# Designing an antibody against a bacterial lumazine-binding protein

This site on a bacterial lumazine-binding protein poses a problem of mixed chemistry. Nonpolar side chains lie among arginines and aspartates, so a binder has to cover greasy surface while giving nearby charges either a partner or access to water. All structures here are modelled, and every verdict on binding is predicted from them rather than measured.

Target sequence: MTPQDTPSTGNIDGLVALAKIYFDAAYAMDADKFATIFDPAALVTRRGDGNSVVVTPVTAWLDVVRSLTSPQDAGGVRADQILSIAITRDMALLKLRLRIPPREVTDLLSCFYLNGRWQIVQKVFAAETLA

Starting antibody Fv: VH: EVQLVQSGAEVKKPGASVKVSCKASGYTFVGGVIYWVRQAPGQGLEWIGEIIPVMDLINFNEKFKSRATLTVDTSTSTAYLELSSLRSEDTAVYYCARRVFNDYWGQGTLVTVSS VL: DIQMTQSPSSLSASVGDRVTITCKASQNIKDKLAWFQQKPGKAPKGLIRSASILESGVPSRFSGSGSGTDFTLTISSLQPEDFATYYCQQRHDFPETFGQGTKVEIK

Backbone model:
Amino acid sequence: MTPQDTPSTGNIDGLVALAKIYFDAAYAMDADKFATIFDPAALVTRRGDGNSVVVTPVTAWLDVVRSLTSPQDAGGVRADQILSIAITRDMALLKLRLRIPPREVTDLLSCFYLNGRWQIVQKVFAAETLA
Amino acid sequence: EVQLVQSGAEVKKPGASVKVSCKASGYTFVGGVIYWVRQAPGQGLEWIGEIIPVMDLINFNEKFKSRATLTVDTSTSTAYLELSSLRSEDTAVYYCARRVFNDYWGQGTLVTVSS
Amino acid sequence: DIQMTQSPSSLSASVGDRVTITCKASQNIKDKLAWFQQKPGKAPKGLIRSASILESGVPSRFSGSGSGTDFTLTISSLQPEDFATYYCQQRHDFPETFGQGTKVEIK
């Protein structure tokens, strides 16, 4: 393994690599793969009923991921998209879209460059039923 | 410890609705698959459906889809099953259950539908 | 719907006996099978998930095996507290159907 002097700020190639891991983990519902790119303190947030907000620790979210049938097992077709990447120093925002039948999910991922790698610290998402 | 405590027994007339509550404790409420199963007297187990709060996802047995509603109230850590247009064949014990690694079950709620 | 057929419907056994219960799915469910124990007047209790994985706190005398369509629950040495009705459940497709149950009675 080649030692690397990681920069104090990450680069776009690292975020593209993170997105690829995210898409692969979602396709397989691979909680261990997700865990490699989420900070343990991360939160998963969605809109609840009315004007409420549902906030879940990533560890609890990963437990549910492990229990679900994956798009891969169901023979689903991938439609993974990186919609935008914005980097400011050691912070980044990723906007992703992917199919997890019967729904399409849009993710807003906030990332920090921590310990030489990009890590997701917040996931905000919405899902829509596919036509 | 994980606990699921259900509301008390109900007696209903045909055509009415019933709403069974399932209050959870001992785990992160939104972090689980909450499912509902019923058992008619002397009979086996019948899966009604599930709700997955963290995913905002509900899946139904098509048999019940037109009459059943599954909801959660995250502020009180409570799941609900509402079943409308009750018939005598809906007489059963209704269970809520939660799974992630282990399955944990509520104590059951007897719903009796009689004229 | 995937039908789950258990055999036998009932059996009588003595403490210490090895008990085998089978469950057959009407189509391939991979390893997406769970086993439950239910005593009269009580809620079911989870025993096995993913065909062969013991749930926490379940005694090691319980084991599960199989994949695809044919599955087995084994109790290696029956104990007095094991007299109950046992159900399999598939978790592959909705609705997540149960078998009809196997009643294990004391001889």
């Amino acid at each position: 393994m080649t030692p690397q002097d990681t920069p104090s700020t990450g680069n776009i190639d690292g975020l593209v690599a993170l997105a690829k891991i995210y898409f692969d983990a979602a396709y397989a519902m691979d909680a261990d793969k997700f865990a490699t790119i989420f900070d343990p303190a991360a939160l998963v947030t969605r809109r609840g009923d009315g004007n409420s907000v549902v906030v879940t620790p990533v560890t609890a979210w990963l437990d549910v991921v492990r229990s679900l049938t994956s798009p891969q097992d169901a023979g689903g077709v991938r439609a993974d998209q990186i919609l935008s990447i914005a980097i400011t120093r050691d912070m980044a925002l990723l906007k992703l879209r992917l199919r997890i039948p019967p729904r399409e999910v849009t993710d807003l991922l906030s990332c920090f460059y921590l310990n030489g790698r990009w890590q997701i610290v917040q996931k905000v998402f919405a899902a829509e039923t596919l036509a | 410890e994980v606990q699921l405590v259900q509301s008390g027994a109900e007696v209903k007339k045909p055509g009415a609705s019933v709403k069974v509550s399932c209050k959870a404790s001992g785990y992160t409420f939104v972090g689980g698959v909450i499912y509902w199963v019923r058992q008619a007297p002397g009979q086996g187990l019948e899966w009604i459906g599930e709700i997955i709060p963290v995913m905002d996802l509900i899946n139904f047995n098509e048999k019940f889809k037109s009459r059943a509603t599954l909801t959660v109230d995250t502020s009180t850590s409570t799941a609900y099953l509402e079943l409308s247009s009750l018939r005598s064949e809906d007489t059963a014990v209704y269970y809520c259950a939660r799974r992630v690694f282990n399955d944990y079950w509520g104590q059951g709620t007897l719903v009796t539908v009689s004229s | 719907d995937i039908q789950m057929t258990q055999s036998p419907s009932s059996l009588s056994a003595s403490v210490g006996d090895r008990v085998t219960i089978t469950c057959k799915a009407s189509q391939n469910i991979k390893d997406k099978l769970a086993w439950f124990q239910q005593k009269p007047g009580k809620a079911p209790k989870g025993l096995i998930r993913s065909a062969s994985i013991l749930e926490s706190g379940v005694p090691s005398r319980f084991s599960g095996s199989g994949s695809g369509t044919d599955f087995t629950l084994t109790i290696s040495s029956l104990q007095p507290e094991d007299f109950a009705t046992y159900y399999c459940q598939q978790r592959h497709d909705f609705p997540e159907t149960f078998g009809q149950g196997t009643k294990v009675e004391i001889k």

H: and L: mark the antibody's heavy and light chains, and target residues have no prefix. Numbering runs sequentially along each chain, not by an antibody scheme.

Initially, CDR-H2 lies against Trp61, Val64 and Leu68 and bonds to Arg46 and Arg103. CDR-H1 touches Val54, Thr56 and Ala60, CDR-H3 meets the helical residues Asp63 and Ser67, and L:Lys30 pairs with Asp73. Each mutant is made from, and compared with, the best design so far, called the reference.

## 1. H:V54Q

H:V54Q in CDR-H2 gives a large predicted loss of affinity. In the reference, H:Val54 rests against Thr56, Trp61 and Val64, whereas the mutant has no reliably modelled binding position. Glutamine is longer and polar, and probably fits poorly against this largely nonpolar surface. Valine stays.

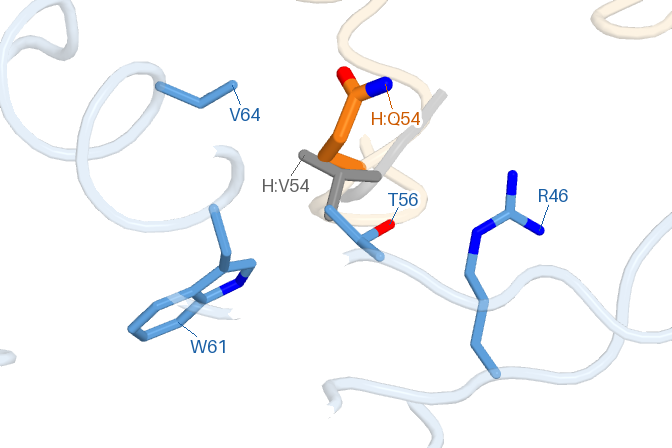
H:V54Q beside Arg46, Thr56, Trp61 and Val64, with the old side chain gray, the new one orange and target residues blue. Throughout, dashed lines are the polar contacts of just the one model drawn; the text counts only contacts that most of the models share.

## 2. H:L57F

The CDR-H2 substitution H:L57F is expected to enhance affinity. Leucine touches only Arg103, while phenylalanine also reaches Ile100, Val105 and Ala127. The broader ring plausibly helps by burying more nonpolar surface. Nearby backbone hydrogen bonds shift as well: H:Val54 gains one to Arg46, and H:Ile58 replaces H:Met55 as a partner of Arg103. This mutant becomes the reference.

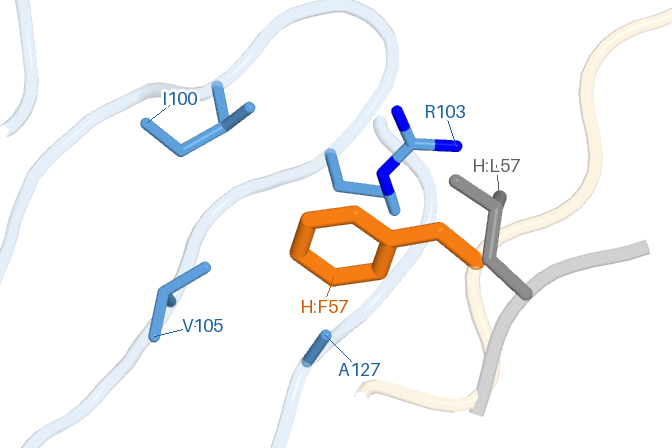
H:L57F with Ile100, Arg103, Val105 and Ala127.

## 3. H:M55W and H:F101N

Combining H:M55W in CDR-H2 with H:F101N in CDR-H3 brings a large predicted loss. H:Met55 sits against Trp61, Leu68 and Phe125. Tryptophan gives up Phe125 but adds Met29, Val64, Val65 and Ile100, which H:Phe57 stops touching. Meanwhile, the contact of H:Phe101 with Asp63 gives way to an asparagine that only grazes Arg66.

Wider contact need not mean better fit. The indole may crowd its loop, or the missing phenyl ring may matter, and this pair cannot separate the two. Neither is kept.

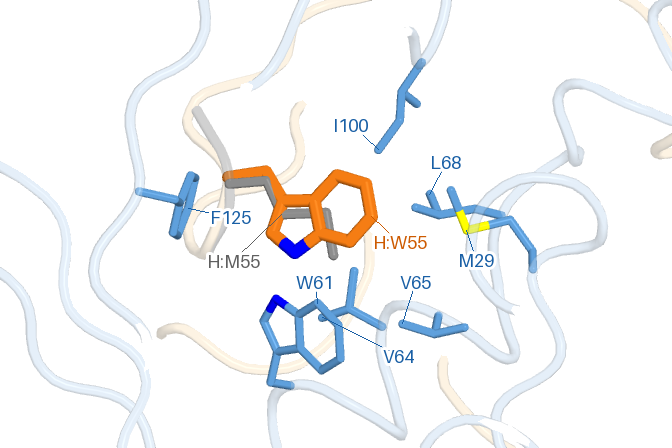
H:M55W among Met29, Trp61, Val64, Val65, Leu68, Ile100 and Phe125.

## 4. H:V54P and L:H92F

H:V54P in CDR-H2 and L:H92F in CDR-L3 together yield a predicted gain. Proline keeps Thr56 and Val64 but loses valine's Trp61 contact and backbone hydrogen bond to Arg46. Beside it, H:Met55 adds Val64 and Val65, and H:Asp56 forms a salt bridge with Arg46.

L:Phe92 retains histidine's contact with Asp73, and now also lies against Thr69 and bonds to it through the backbone. Proline may steady its loop, and phenylalanine may cover Thr69 better, but neither effect is isolated. Both enter the reference.

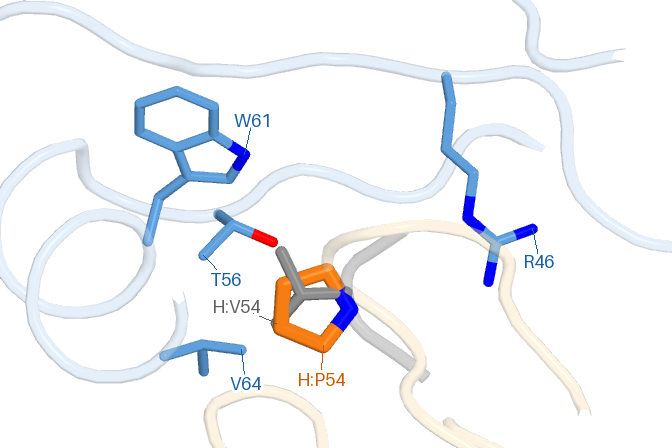
H:V54P with Arg46, Thr56, Trp61 and Val64.

## 5. H:V30I, H:P54R, H:I58P and H:R99G

H:V30I, H:P54R, H:I58P and H:R99G, spread over all the heavy-chain CDRs, are expected to reduce affinity sharply. In the reference, H:Val30 brushes Thr56, H:Pro54 meets Thr56 and Val64, the H:Ile58 backbone bonds to Arg103, and H:Arg99 bonds to Ser67.

The mutant cannot be placed with confidence, so its contacts are unknown. A long, charged arginine against nonpolar surface is one suspect, but proline could also distort CDR-H2, and glycine removes the side chain that reaches Ser67. The reference stands.

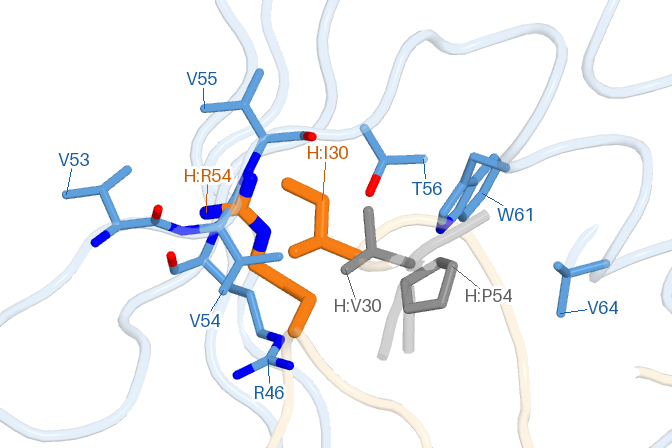
H:P54R and H:V30I laid onto the reference's pose, near Arg46, Val54, Thr56, Trp61 and Val64.

## 6. H:P54H

With H:P54H alone, the predicted loss is large. Proline's fit against Thr56 and Val64 gives way to an uncertain binding arrangement. Histidine, like glutamine, is larger and more polar than valine or proline, suggesting that this position suits a compact nonpolar residue. Proline is retained.

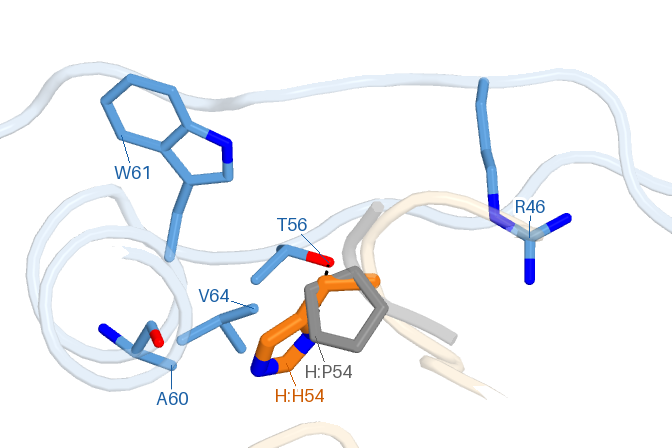
H:P54H beside Arg46, Thr56, Ala60, Trp61 and Val64.

## 7. H:V30I, H:G31D, H:V33A and H:P54V

The CDR-H1 substitutions H:V30I, H:G31D and H:V33A, joined by the reversion H:P54V, produce a large predicted loss. The original CDR-H1 residues make only glancing contacts, spread over Thr56, Ala60, Val64 and Ser67, and no dependable complex emerges for the mutant.

Those light contacts do not explain so large a change. H:Val54 is accommodated in earlier references, so the argument from size and polarity does not apply there either. The set is discarded.

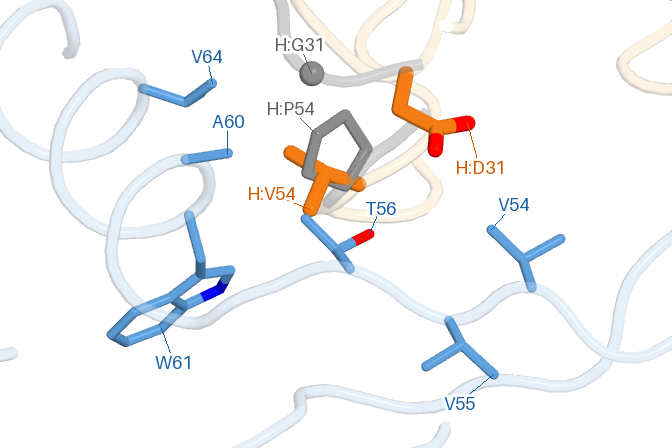
H:P54V and H:G31D with Val54, Val55, Thr56, Ala60, Trp61 and Val64.

## 8. H:F101A and L:F92R

Replacing two CDR3 aromatics, through H:F101A and L:F92R, is expected to reduce affinity greatly. H:Phe101 leans on Asp63, whereas alanine makes no lasting contact. L:Arg92 keeps the backbone bond to Thr69 and the Asp73 contact, and adds a hydrogen bond to the Asp73 backbone, but no longer lies against Thr69.

No salt bridge appears between the new arginine and Asp73, despite their opposite charges. Lost aromatic packing at either position may outweigh the added bond. Both phenylalanines stay.

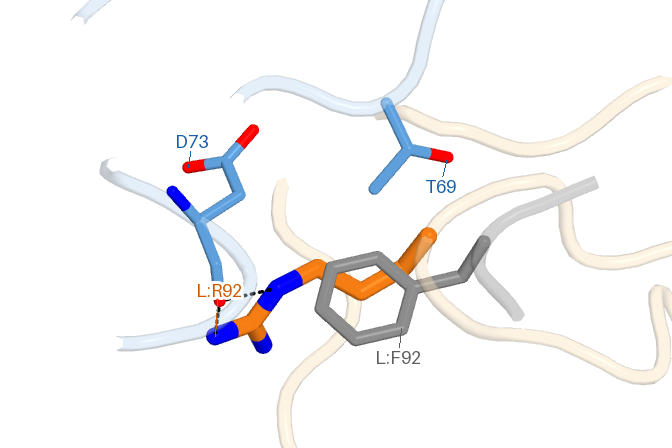
L:F92R with Thr69 and Asp73.

## 9. H:V33N, H:R99H, H:V100H and L:R91S

H:V33N in CDR-H1, H:R99H and H:V100H in CDR-H3, and L:R91S in CDR-L3 add up to a predicted loss. H:Asn33 loses valine's faint touch on Val64 and Ser67, and H:His99 lacks arginine's hydrogen bonds to Ser67. H:His100 keeps Asp63 and adds Val64, while L:Ser91 preserves the backbone bond to Thr69.

Histidine may be too short to replace H:Arg99, although the other substitutions could contribute. The reference is unchanged.

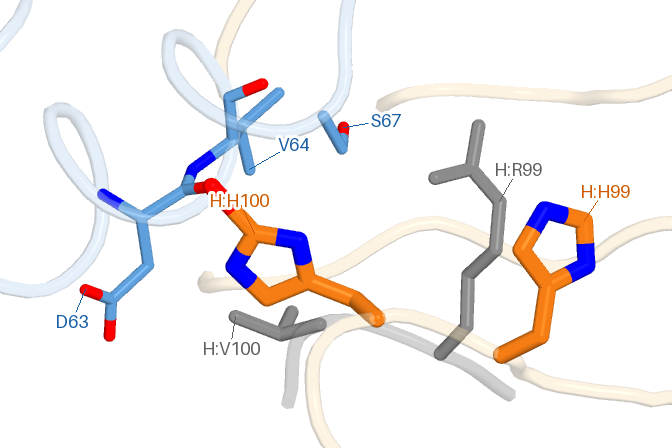
H:V100H and H:R99H near Asp63, Val64 and Ser67.

## 10. H:G31D, H:P53I, H:F57L and H:N102D

Together, H:G31D, H:P53I, H:F57L and H:N102D are expected to enhance affinity. In CDR-H1, H:Asp31 settles against Ala60, which glycine only skims. In CDR-H2, H:Ile53 keeps proline's backbone bond to Arg46, and H:Leu57 holds Arg103 while trading Ile100 for Pro102. H:Asp102 in CDR-H3, like the asparagine before it, has no persistent target contact.

Arg103 now bonds to the backbones of H:Met55 and H:Asp56 instead of to H:Ile58 and H:Asn59. H:Val100 gains Val64, and L:Arg91 loses its bond to Thr69. A reseated CDR-H2 could explain the gain, but no single substitution earns the credit. All four are carried forward, including H:G31D, which also occurs in the rejected mutant 7.

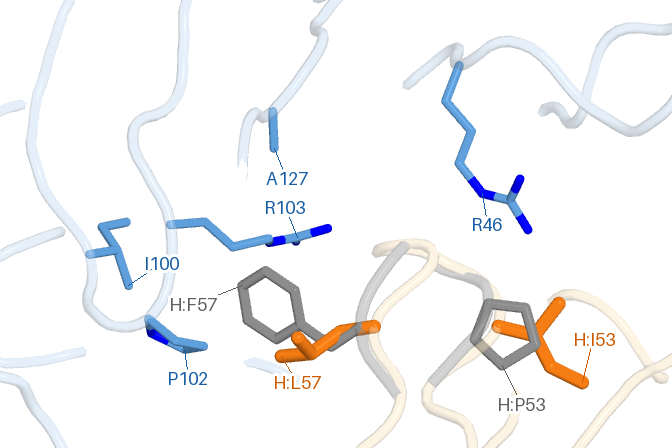
H:F57L and H:P53I with Arg46, Ile100, Pro102, Arg103 and Ala127.

## 11. H:I52F and L:R91N

For H:I52F in CDR-H2 with L:R91N in CDR-L3, the result is a large predicted loss. H:Ile52 lightly touches Val64 and Leu68, and L:Arg91 just reaches Thr69. The mutant has no trustworthy placement. Such slight contacts leave the cause open, though a rigid ring might crowd the interface, or either original residue might support loop shape. Neither substitution is adopted.

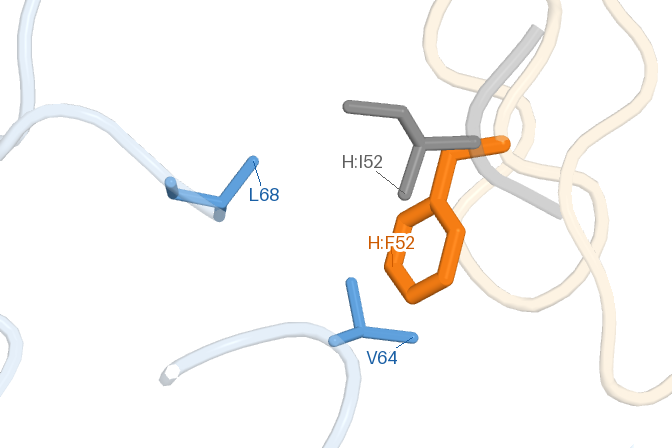
H:I52F laid onto the reference's pose, beside Val64 and Leu68.

## 12. H:D56P

H:D56P in CDR-H2 is expected to reduce affinity substantially. Proline preserves aspartate's contact with Arg46 and backbone bond to Arg103, but cannot form the Arg46 salt bridge. H:Pro54 also loses Thr56, and H:Met55 loses Val65 and Leu68. The cost probably combines a missing charge pair with a distorted loop. Aspartate remains.

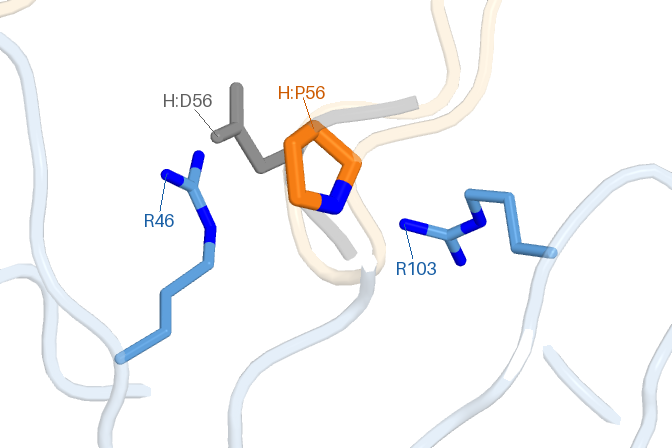
H:D56P with Arg46 and Arg103.

## 13. H:I53Q

H:I53Q leaves predicted affinity essentially unchanged. Both residues bond to Arg46 through the backbone, and neighbouring H:Pro54 picks up Val64. Proline makes the same bond in earlier designs, suggesting that this CDR-H2 position contributes mainly through its main chain. The reference keeps isoleucine.

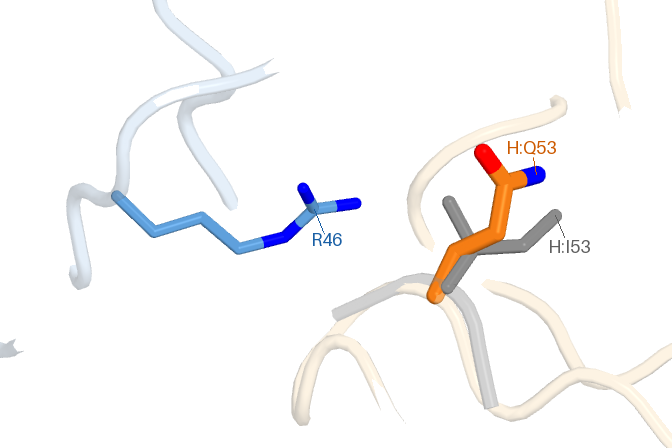
H:I53Q beside Arg46.

## 14. H:D31I

In CDR-H1, H:D31I leads to a predicted loss. Isoleucine keeps Ala60 and adds Thr56, and H:Phe101 gains a backbone bond to Asp63, but L:Phe92 no longer rests against Thr69. These mixed changes offer no clear explanation, although aspartate may better suit a position that could be partly exposed to water. The substitution is dropped.

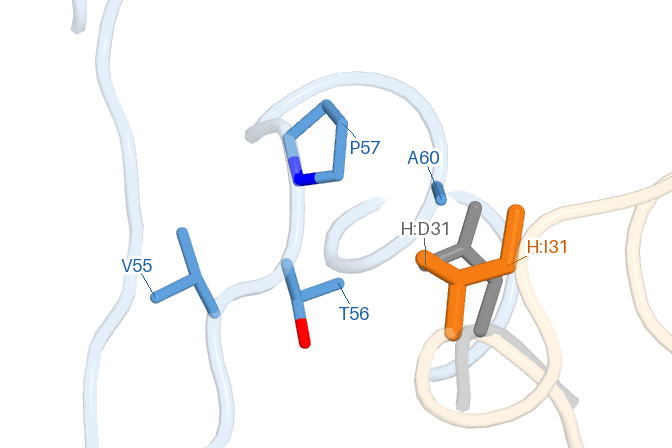
H:D31I with Val55, Thr56, Pro57 and Ala60.

## The resulting design

Mutant 10 is the best design overall, with a large predicted gain over the start. It carries H:G31D, H:P53I, H:V54P, H:N102D and L:H92F, with the original H:Leu57 restored, and its interface is modelled with confidence.

Final sequence: VH: EVQLVQSGAEVKKPGASVKVSCKASGYTFVDGVIYWVRQAPGQGLEWIGEIIIPMDLINFNEKFKSRATLTVDTSTSTAYLELSSLRSEDTAVYYCARRVFDDYWGQGTLVTVSS VL: DIQMTQSPSSLSASVGDRVTITCKASQNIKDKLAWFQQKPGKAPKGLIRSASILESGVPSRFSGSGSGTDFTLTISSLQPEDFATYYCQQRFDFPETFGQGTKVEIK

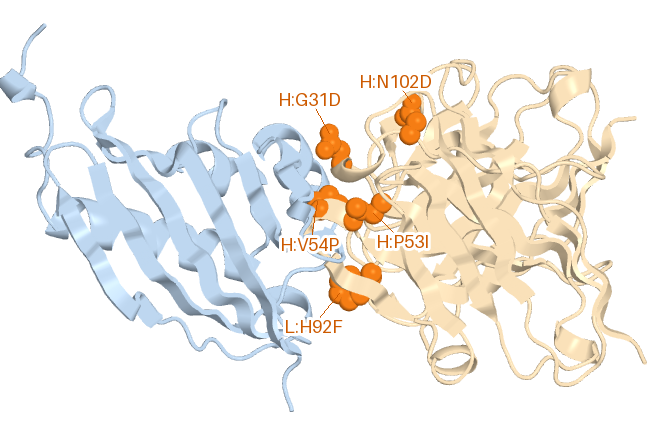
The final complex, with the target pale blue, the antibody pale orange and side chains that differ from the start as orange spheres.

## What this target wants from a binder

The predictions favor an interface centred on CDR-H2. It combines compact, nonpolar H:Pro54 against Thr56, flexible, hydrophobic H:Met55 across Trp61, Val64, Val65 and Leu68, and acidic H:Asp56 paired with Arg46. Backbone bonds to Arg46 and Arg103 suggest that loop shape matters too. There is more freedom at H:53, which accepts glutamine, and at H:57, where both leucine and phenylalanine appear in improved designs.

Around this core, the favored designs keep the long hydrogen-bond donor H:Arg99 at Ser67, aromatic H:Phe101 at Asp63, aromatic L:Phe92 at Thr69 and Asp73, and basic L:Lys30 opposite Asp73, though none is tested alone. At H:31, aspartate is preferred to isoleucine.

The clearest things to avoid are larger polar residues at H:54 and proline in place of H:Asp56. Combinations that enlarge H:Ile52 or H:Met55, or remove H:Arg99 or the CDR3 phenylalanines at H:101 and L:92, also lower predicted affinity, even when new contacts appear.